Researcher: The target is an Aeromonas helix-turn-helix domain-containing protein: MDSKTLLAAYMRHKNFTQLKEVAEDLGFSEPYVSNLNSGKGQFTDELAIKLAKEVGIDPAEVIISLTAVRAKDPNVKAAWYDILKKYCAGTGAALAVACMMMGSLNSEPSATAHN

The starting binder is a nanobody: QVQLQESGGGVVGPGGSLRLACAFSGRTSSIVVIAWFRQTPGEERDFVAAIFMSNGRTSYGDFVEGRFTITRDNAKNTVNLQMNFLKPEDTADYYCAAVGLDISGSAYEYWGQGTQVTVSS

In silico complex, binder last:
Amino acid sequence: MDSKTLLAAYMRHKNFTQLKEVAEDLGFSEPYVSNLNSGKGQFTDELAIKLAKEVGIDPAEVIISLTAVRAKDPNVKAAWYDILKKYCAGTGAALAVACMMMGSLNSEPSATAHN
Amino acid sequence: QVQLQESGGGVVGPGGSLRLACAFSGRTSSIVVIAWFRQTPGEERDFVAAIFMSNGRTSYGDFVEGRFTITRDNAKNTVNLQMNFLKPEDTADYYCAAVGLDISGSAYEYWGQGTQVTVSS
């Protein structure tokens, strides 16, 4: 899960429709939140985990996603993603459903190479 | 920091059983998942099994087909892989890996040294 996807999940959880609402809620500058939404910035690992807990995403899923994004060996990267997929499929679909609804598993709303 | 040490590998006949252990030490409360992988020379690493430390949920690779069981032993600080009905195809180096948060709040990925499992026909 990348920072843009987590930001979108947070907005849906809080029923926010504008990025400035996120900035006000979390005490961030509007440019910072805009950079997160465009992919120019990222949450710190600590903040990503805090936000995941608030939206009901298991923090372990976020940490493993961060590990998968950073893994340099393509085989290890694929394995971490497979672990996440099987965990979501086997346990109840809160993260998997949210990801599918937001398009993160389908690379939507950022289906381009920019993701 | 977290340290990992695998043990329990060996040679067994087809249909046999082995129990692998991944001993973890250090700041173990920071670990969020421990997983077993395996690798044969010239092949890719395969996911075997994982256990999420916060809720005890488990996940298995498709090839496991109910033959392996991952468990946590809180008293010994180990994560164990019980392997039953072993086949020659299960011959590989088995590694445990831990994912968690370091003291600075950054995610980490640590790997053990591996333990060899050989199923000889």

Where do they meet?

Modeller: On a largely helical, hydrophobic surface. Binder Val99 rests on target Ile63, Ile64, Thr67 and Trp80, while CDR2 reaches target Tyr87. All structures and binding changes here are computed, not measured. Mutated positions are always the binder's, and their contact partners the target's.

Researcher: If I introduce p.Ser54Pro + p.Arg57Ser + p.Val99Lys + p.Leu101Glu, does binding go down?

Modeller: Yes, predicted binding drops sharply, with no reliable pose. Val99 and Leu101 both cover isoleucines, where burying a charge is probably costly.

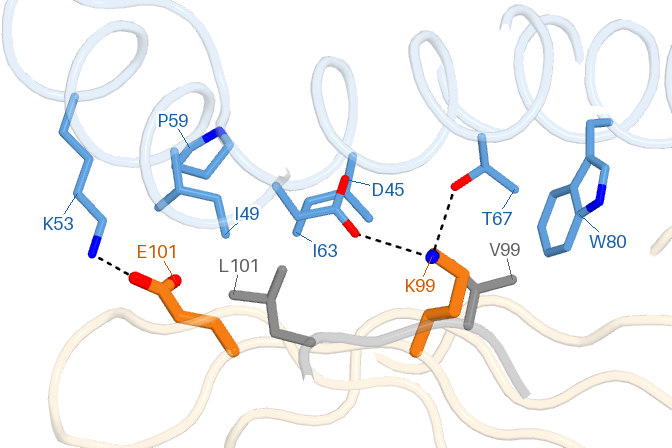
p.Val99Lys + p.Leu101Glu near target Ile49, Ile63 and Trp80, with old side chains gray, new ones orange and target residues blue. Each close-up shows one of several predicted models, with close polar atoms joined by dashes; the text counts only contacts that most of the models share.

Researcher: Does p.Val32Thr + p.Ser59Met + p.Ala97Gly + p.Ser104Thr improve affinity?

Modeller: No, predicted affinity is steady. Met59 reaches beyond Lys86 to Ile83 and Tyr87, but position 32 loses Ile63 and position 97 loses Trp80, perhaps cancelling the gain.

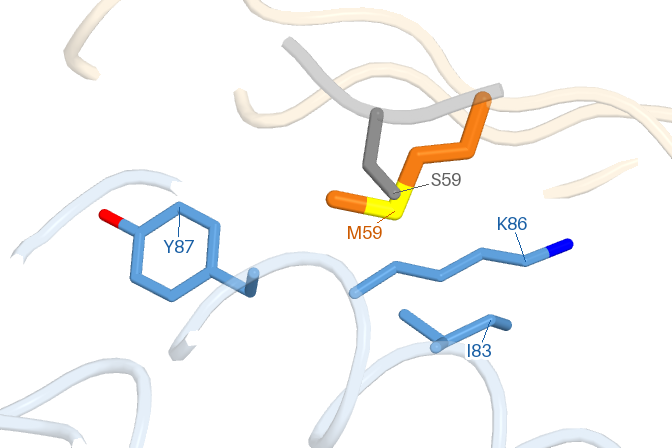
p.Ser59Met beside target Ile83, Lys86 and Tyr87.

Researcher: Does p.Phe52Val + p.Gly105Lys make it stick better?

Modeller: No, modelled binding stays roughly level. The smaller Val52 keeps Ala60 and Tyr87 but loses Ile64. Lys105 meets the oppositely charged Glu46, which may compensate.

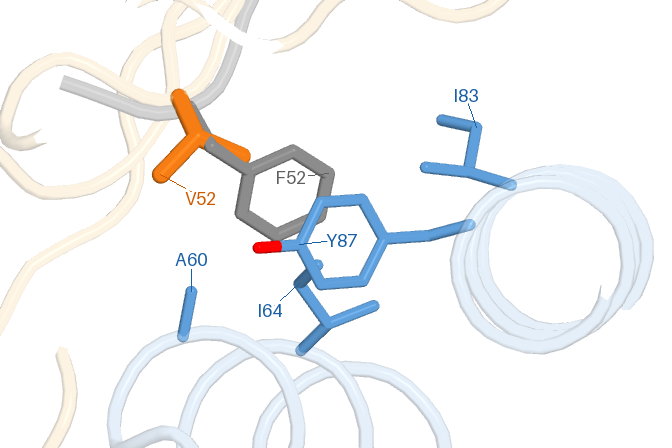
p.Phe52Val beside target Ala60, Ile64 and Tyr87.

Researcher: Is p.Ala35Leu + p.Leu101Ile + p.Ser104Thr + p.Gly105Arg worse than the baseline?

Modeller: Yes, it is predicted to bind far worse, and its placement is uncertain. Ala35 sits against Trp80, so leucine may crowd that ring, though any of the four could contribute.

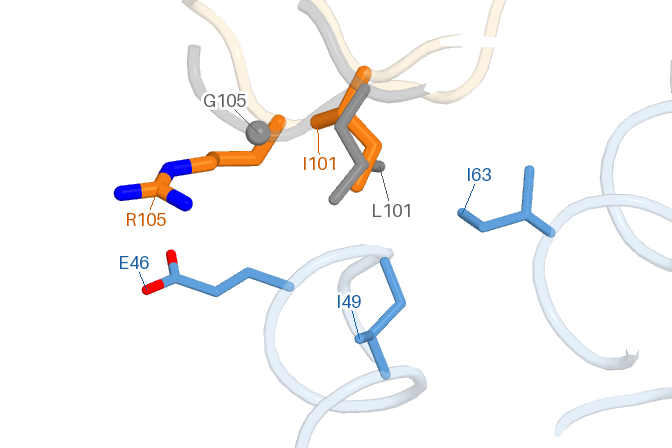
p.Leu101Ile + p.Gly105Arg near target Glu46, Ile49 and Ile63.

Researcher: Would skipping p.Leu101Arg + p.Ala107Pro mean missing a better binder?

Modeller: No, predicted binding declines. Arg101 still lies on Ile49 and Ile63. Pro107 touches Asp45, Leu66 and Arg70 but loses the backbone hydrogen bond to Asp45, plausibly because proline has no amide hydrogen.

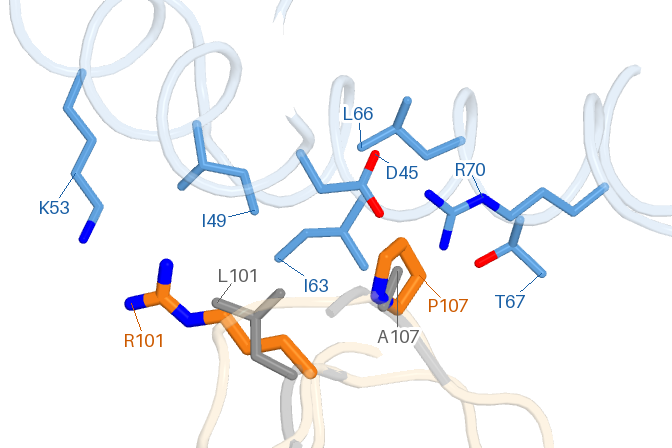
p.Leu101Arg + p.Ala107Pro near target Asp45, Ile49 and Leu66.

Researcher: How does p.Phe52Met + p.Ala107Tyr change affinity?

Modeller: It is expected to lower it. Met52 gives up Ala60, and Tyr107 hydrogen-bonds to Thr67 instead of Asp45. Binder Ala35 and Val99 also lose packing, suggesting a shifted fit.

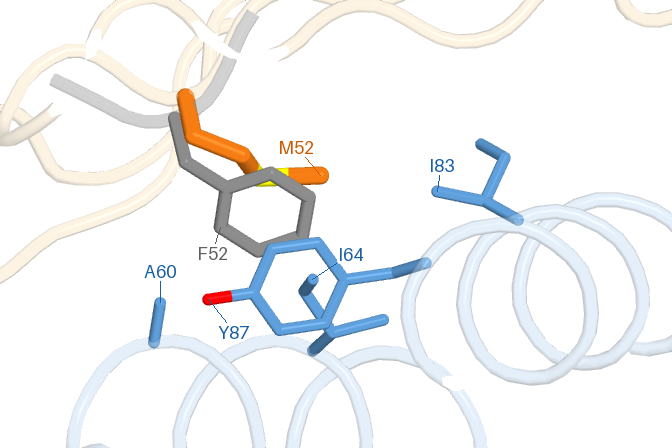
p.Phe52Met beside target Ala60, Ile64 and Tyr87.

Researcher: With p.Phe52Tyr + p.Gly100Leu, does binding go down?

Modeller: Yes, steeply in the prediction, leaving no trustworthy pose. Gly100 only grazes Ile63, but the loop may need its flexibility or small size.

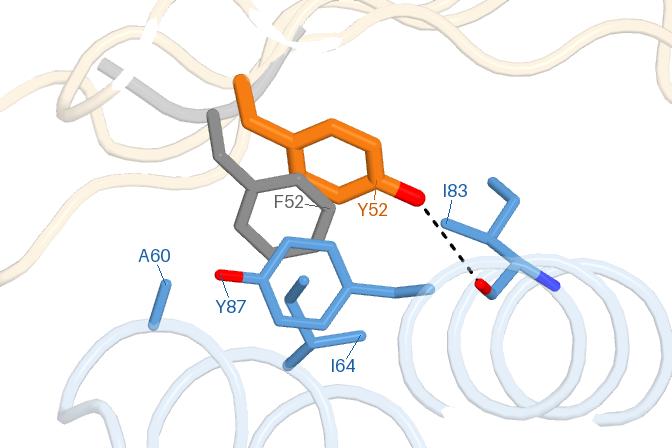
p.Phe52Tyr beside target Ile64, Ile83 and Tyr87.

Researcher: Does p.Ala35Tyr + p.Val99Phe improve affinity?

Modeller: No, computed affinity falls heavily, without a dependable structure. Both original residues touch Trp80, and two added aromatic rings probably overfill that space.

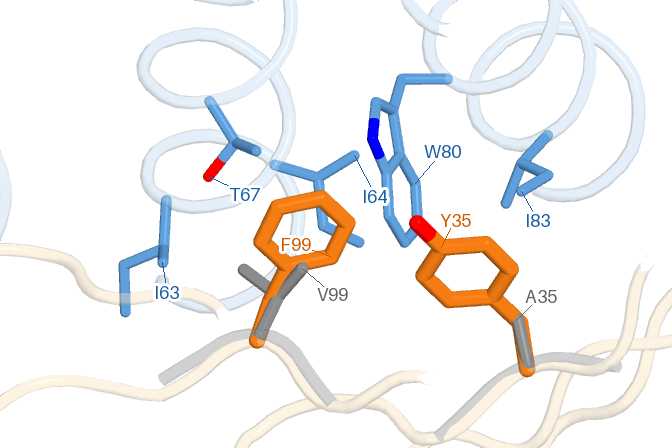
p.Ala35Tyr + p.Val99Phe laid onto the baseline pose, near target Ile64 and Trp80.

Researcher: Does p.Val99Ser + p.Leu101Arg + p.Ser104Thr + p.Ala107Pro make it stick better?

Modeller: No, modelled binding worsens. Ser99 hydrogen-bonds to Thr67 but leaves Ile63 and Ile64, and Pro107 again lacks the Asp45 bond. The new polar contact apparently cannot repay those losses.

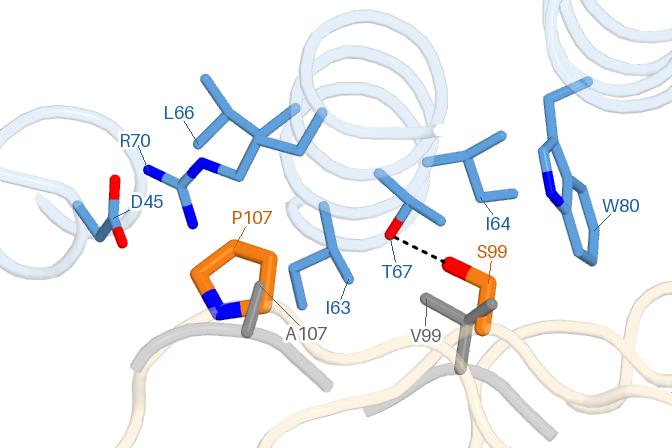
p.Val99Ser + p.Ala107Pro near target Asp45, Thr67 and Trp80.

Researcher: Is p.Phe52Tyr + p.Arg57Gln + p.Leu101Tyr + p.Gly105Asn worse than the baseline?

Modeller: No, it is predicted to bind about the same. Tyr52, Gln57 and Asn105 hydrogen-bond to the backbones of Ile83, Tyr87 and Glu46, and Tyr101 extends to Lys53 and Pro59. Losing Arg57's hold on Gly90 and Thr91 may offset this. Tyr52 is tolerated here, pointing to Leu100 as the problem in step seven.

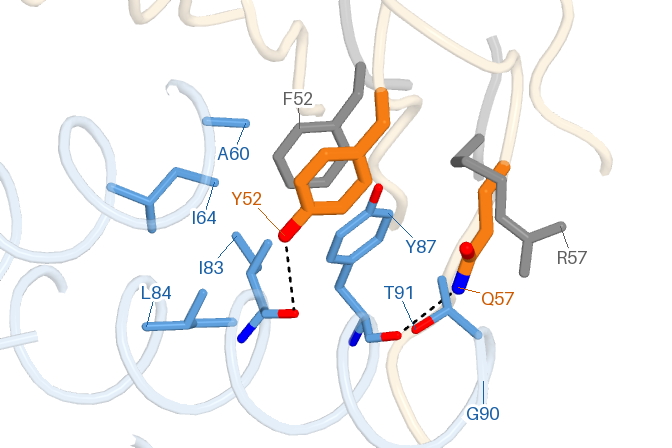
p.Phe52Tyr + p.Arg57Gln near target Ile83, Tyr87 and Thr91.

Researcher: Would skipping p.Val99Asp + p.Ser104Asn mean missing a better binder?

Modeller: No, predicted binding declines severely, with no settled pose. Ser104 has no stable partner, so the likelier cause is aspartate's charge amid Ile63, Ile64 and Trp80.

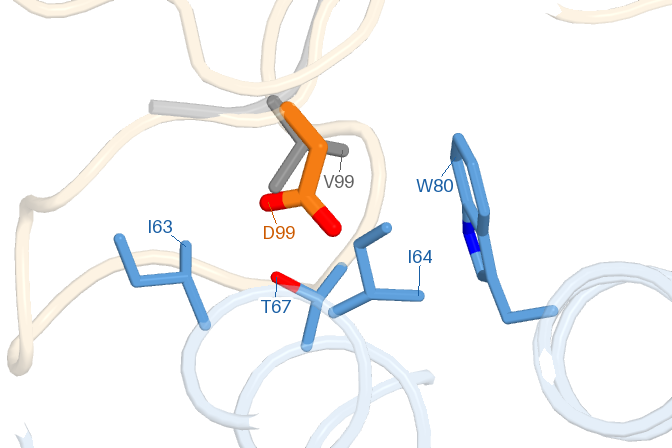
p.Val99Asp laid onto the baseline pose, near target Ile63, Ile64 and Trp80.

Researcher: How does p.Phe52Gln + p.Ser59Gly change affinity?

Modeller: It is expected to lower it, and the pose is unclear. Polar glutamine probably covers Ala60, Ile64 and Tyr87 less well than a ring, while glycine removes the side chain touching Lys86.

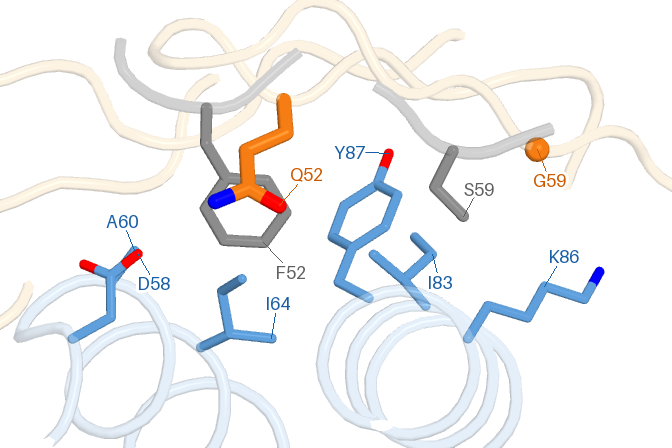
p.Phe52Gln + p.Ser59Gly near target Ile64, Lys86 and Tyr87.

Researcher: If I introduce p.Arg57Thr + p.Tyr108Lys, does binding go down?

Modeller: No, predicted binding goes up, and this replaces the starting design as the baseline. Thr57 merely brushes Tyr87, as Lys108 does Thr67. Binder Val32 gains Ile64 and binder Ser106 gains Asp45, but binder Asp62 loses its salt bridge to Lys86. The contacts don't clearly explain the improvement.

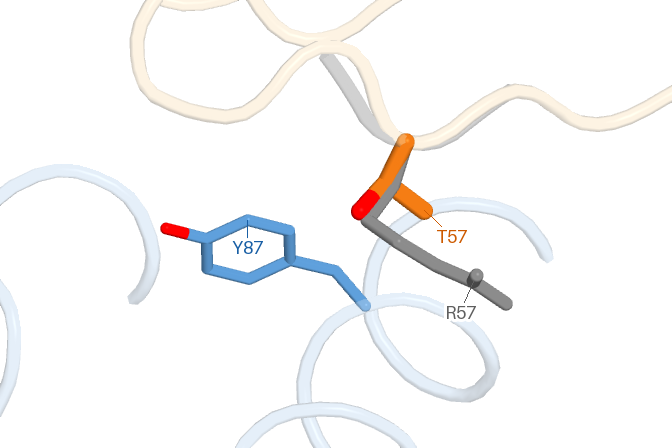
p.Arg57Thr beside target Tyr87, with the old binder laid onto the new pose.

Researcher: Does p.Val99Leu + p.Ser106Tyr improve on that affinity?

Modeller: No, computed affinity drops. Tyr106 keeps Asp45, whereas Leu99 loses Ile63, suggesting that shape matters at 99 as well as hydrophobicity.

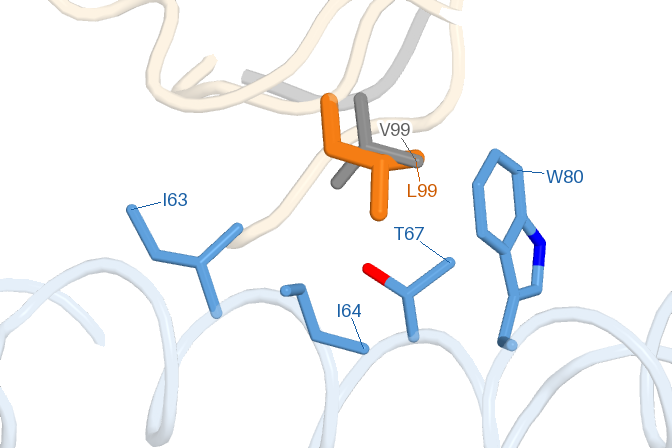
p.Val99Leu beside target Ile63, Ile64 and Trp80.

Researcher: Does p.Ser59Ile + p.Ser104Thr + p.Ala107Val + p.Lys108Tyr make it stick better?

Modeller: Yes, modelled binding improves, making this the baseline. Val107 keeps the backbone bond to Asp45 and now packs against it too, alongside Ile63 and Leu66. Ile59 trades a hydrogen bond to Lys86 for packing. Thr104 and the restored Tyr108 have little or no contact, so the added nonpolar bulk may be responsible, though no mutation is isolated.

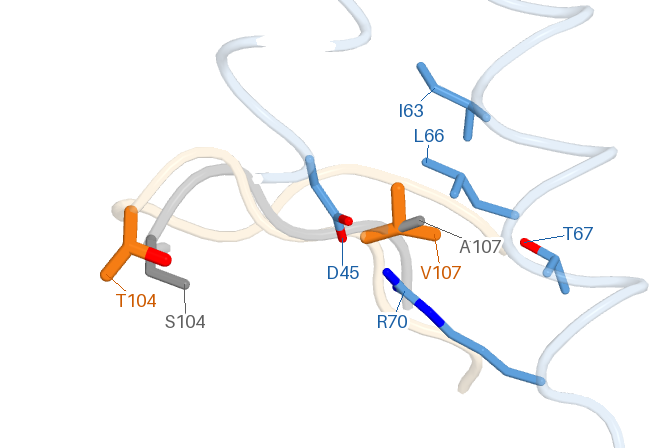
p.Ser104Thr + p.Ala107Val near target Asp45, Ile63 and Leu66.

Researcher: Is p.Thr57Asp + p.Val99Met + p.Gly105Tyr + p.Ser106Ala worse than that baseline?

Modeller: Yes, it is predicted to bind far worse and cannot be placed reliably. Methionine may be too long for Val99's niche, and Tyr105 could disturb the backbone bond from Gly105 to Glu46.

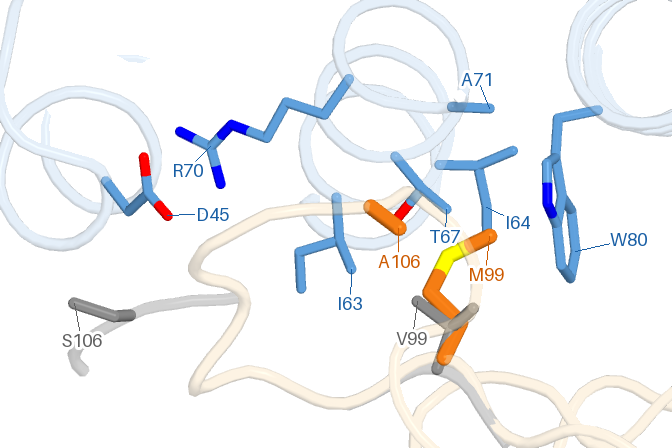
p.Val99Met + p.Ser106Ala laid onto the baseline pose, near target Asp45, Thr67 and Trp80.

Researcher: Would skipping p.Phe52Tyr + p.Ile59Leu + p.Ser106Thr + p.Val107Pro mean missing a better binder?

Modeller: No, predicted binding declines greatly. Most packing survives, although Tyr52 leaves Ile83. CDR3 loses its backbone bonds to target Asp45 and Glu46, which probably anchor the loop.

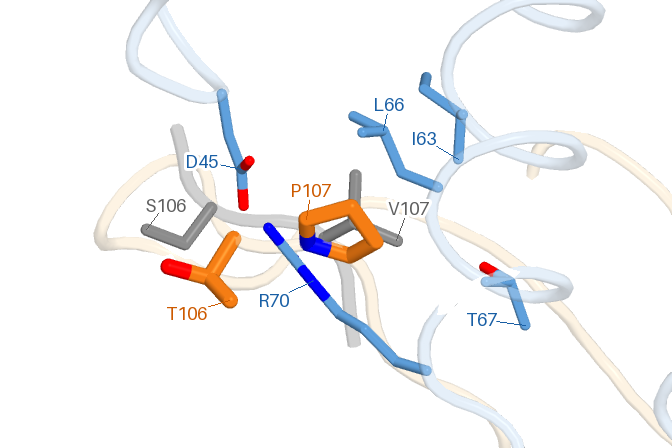
p.Ser106Thr + p.Val107Pro near target Asp45, Leu66 and Arg70.

Researcher: Which design is best overall?

Modeller: The one from step fifteen, carrying p.Arg57Thr + p.Ser59Ile + p.Ser104Thr + p.Ala107Val. It is predicted to bind far better than the start, with moderate confidence in its interface. Its sequence is: QVQLQESGGGVVGPGGSLRLACAFSGRTSSIVVIAWFRQTPGEERDFVAAIFMSNGTTIYGDFVEGRFTITRDNAKNTVNLQMNFLKPEDTADYYCAAVGLDITGSVYEYWGQGTQVTVSS

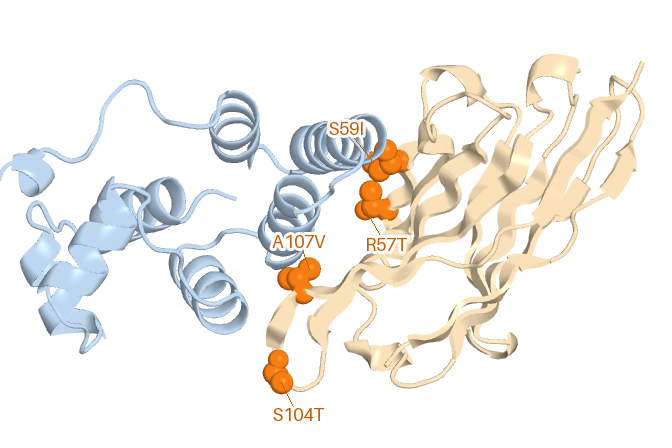
The final complex, target pale blue and binder pale orange, with side chains that differ from the start as orange spheres.

Researcher: What does this target want from a binder?

Modeller: The predictions favor compact nonpolar residues, binder Ala35 and Val99, against target Trp80, and a hydrophobic side chain such as binder Phe52 across target Ile64 and Tyr87. Binder framework residues Phe37, Phe47 and Trp111 extend that cover over target Val76, Ala79 and Ile83. At the edges, the favored design sets binder Thr57 and Ile59 on target Tyr87 and Lys86, with backbone hydrogen bonds from binder Gly105 and Val107 to target Glu46 and Asp45.

They disfavor replacing Val99, especially with charge or bulk, enlarging positions 35 or 100, and proline at 107. Every step combines mutations, so these preferences remain inferences.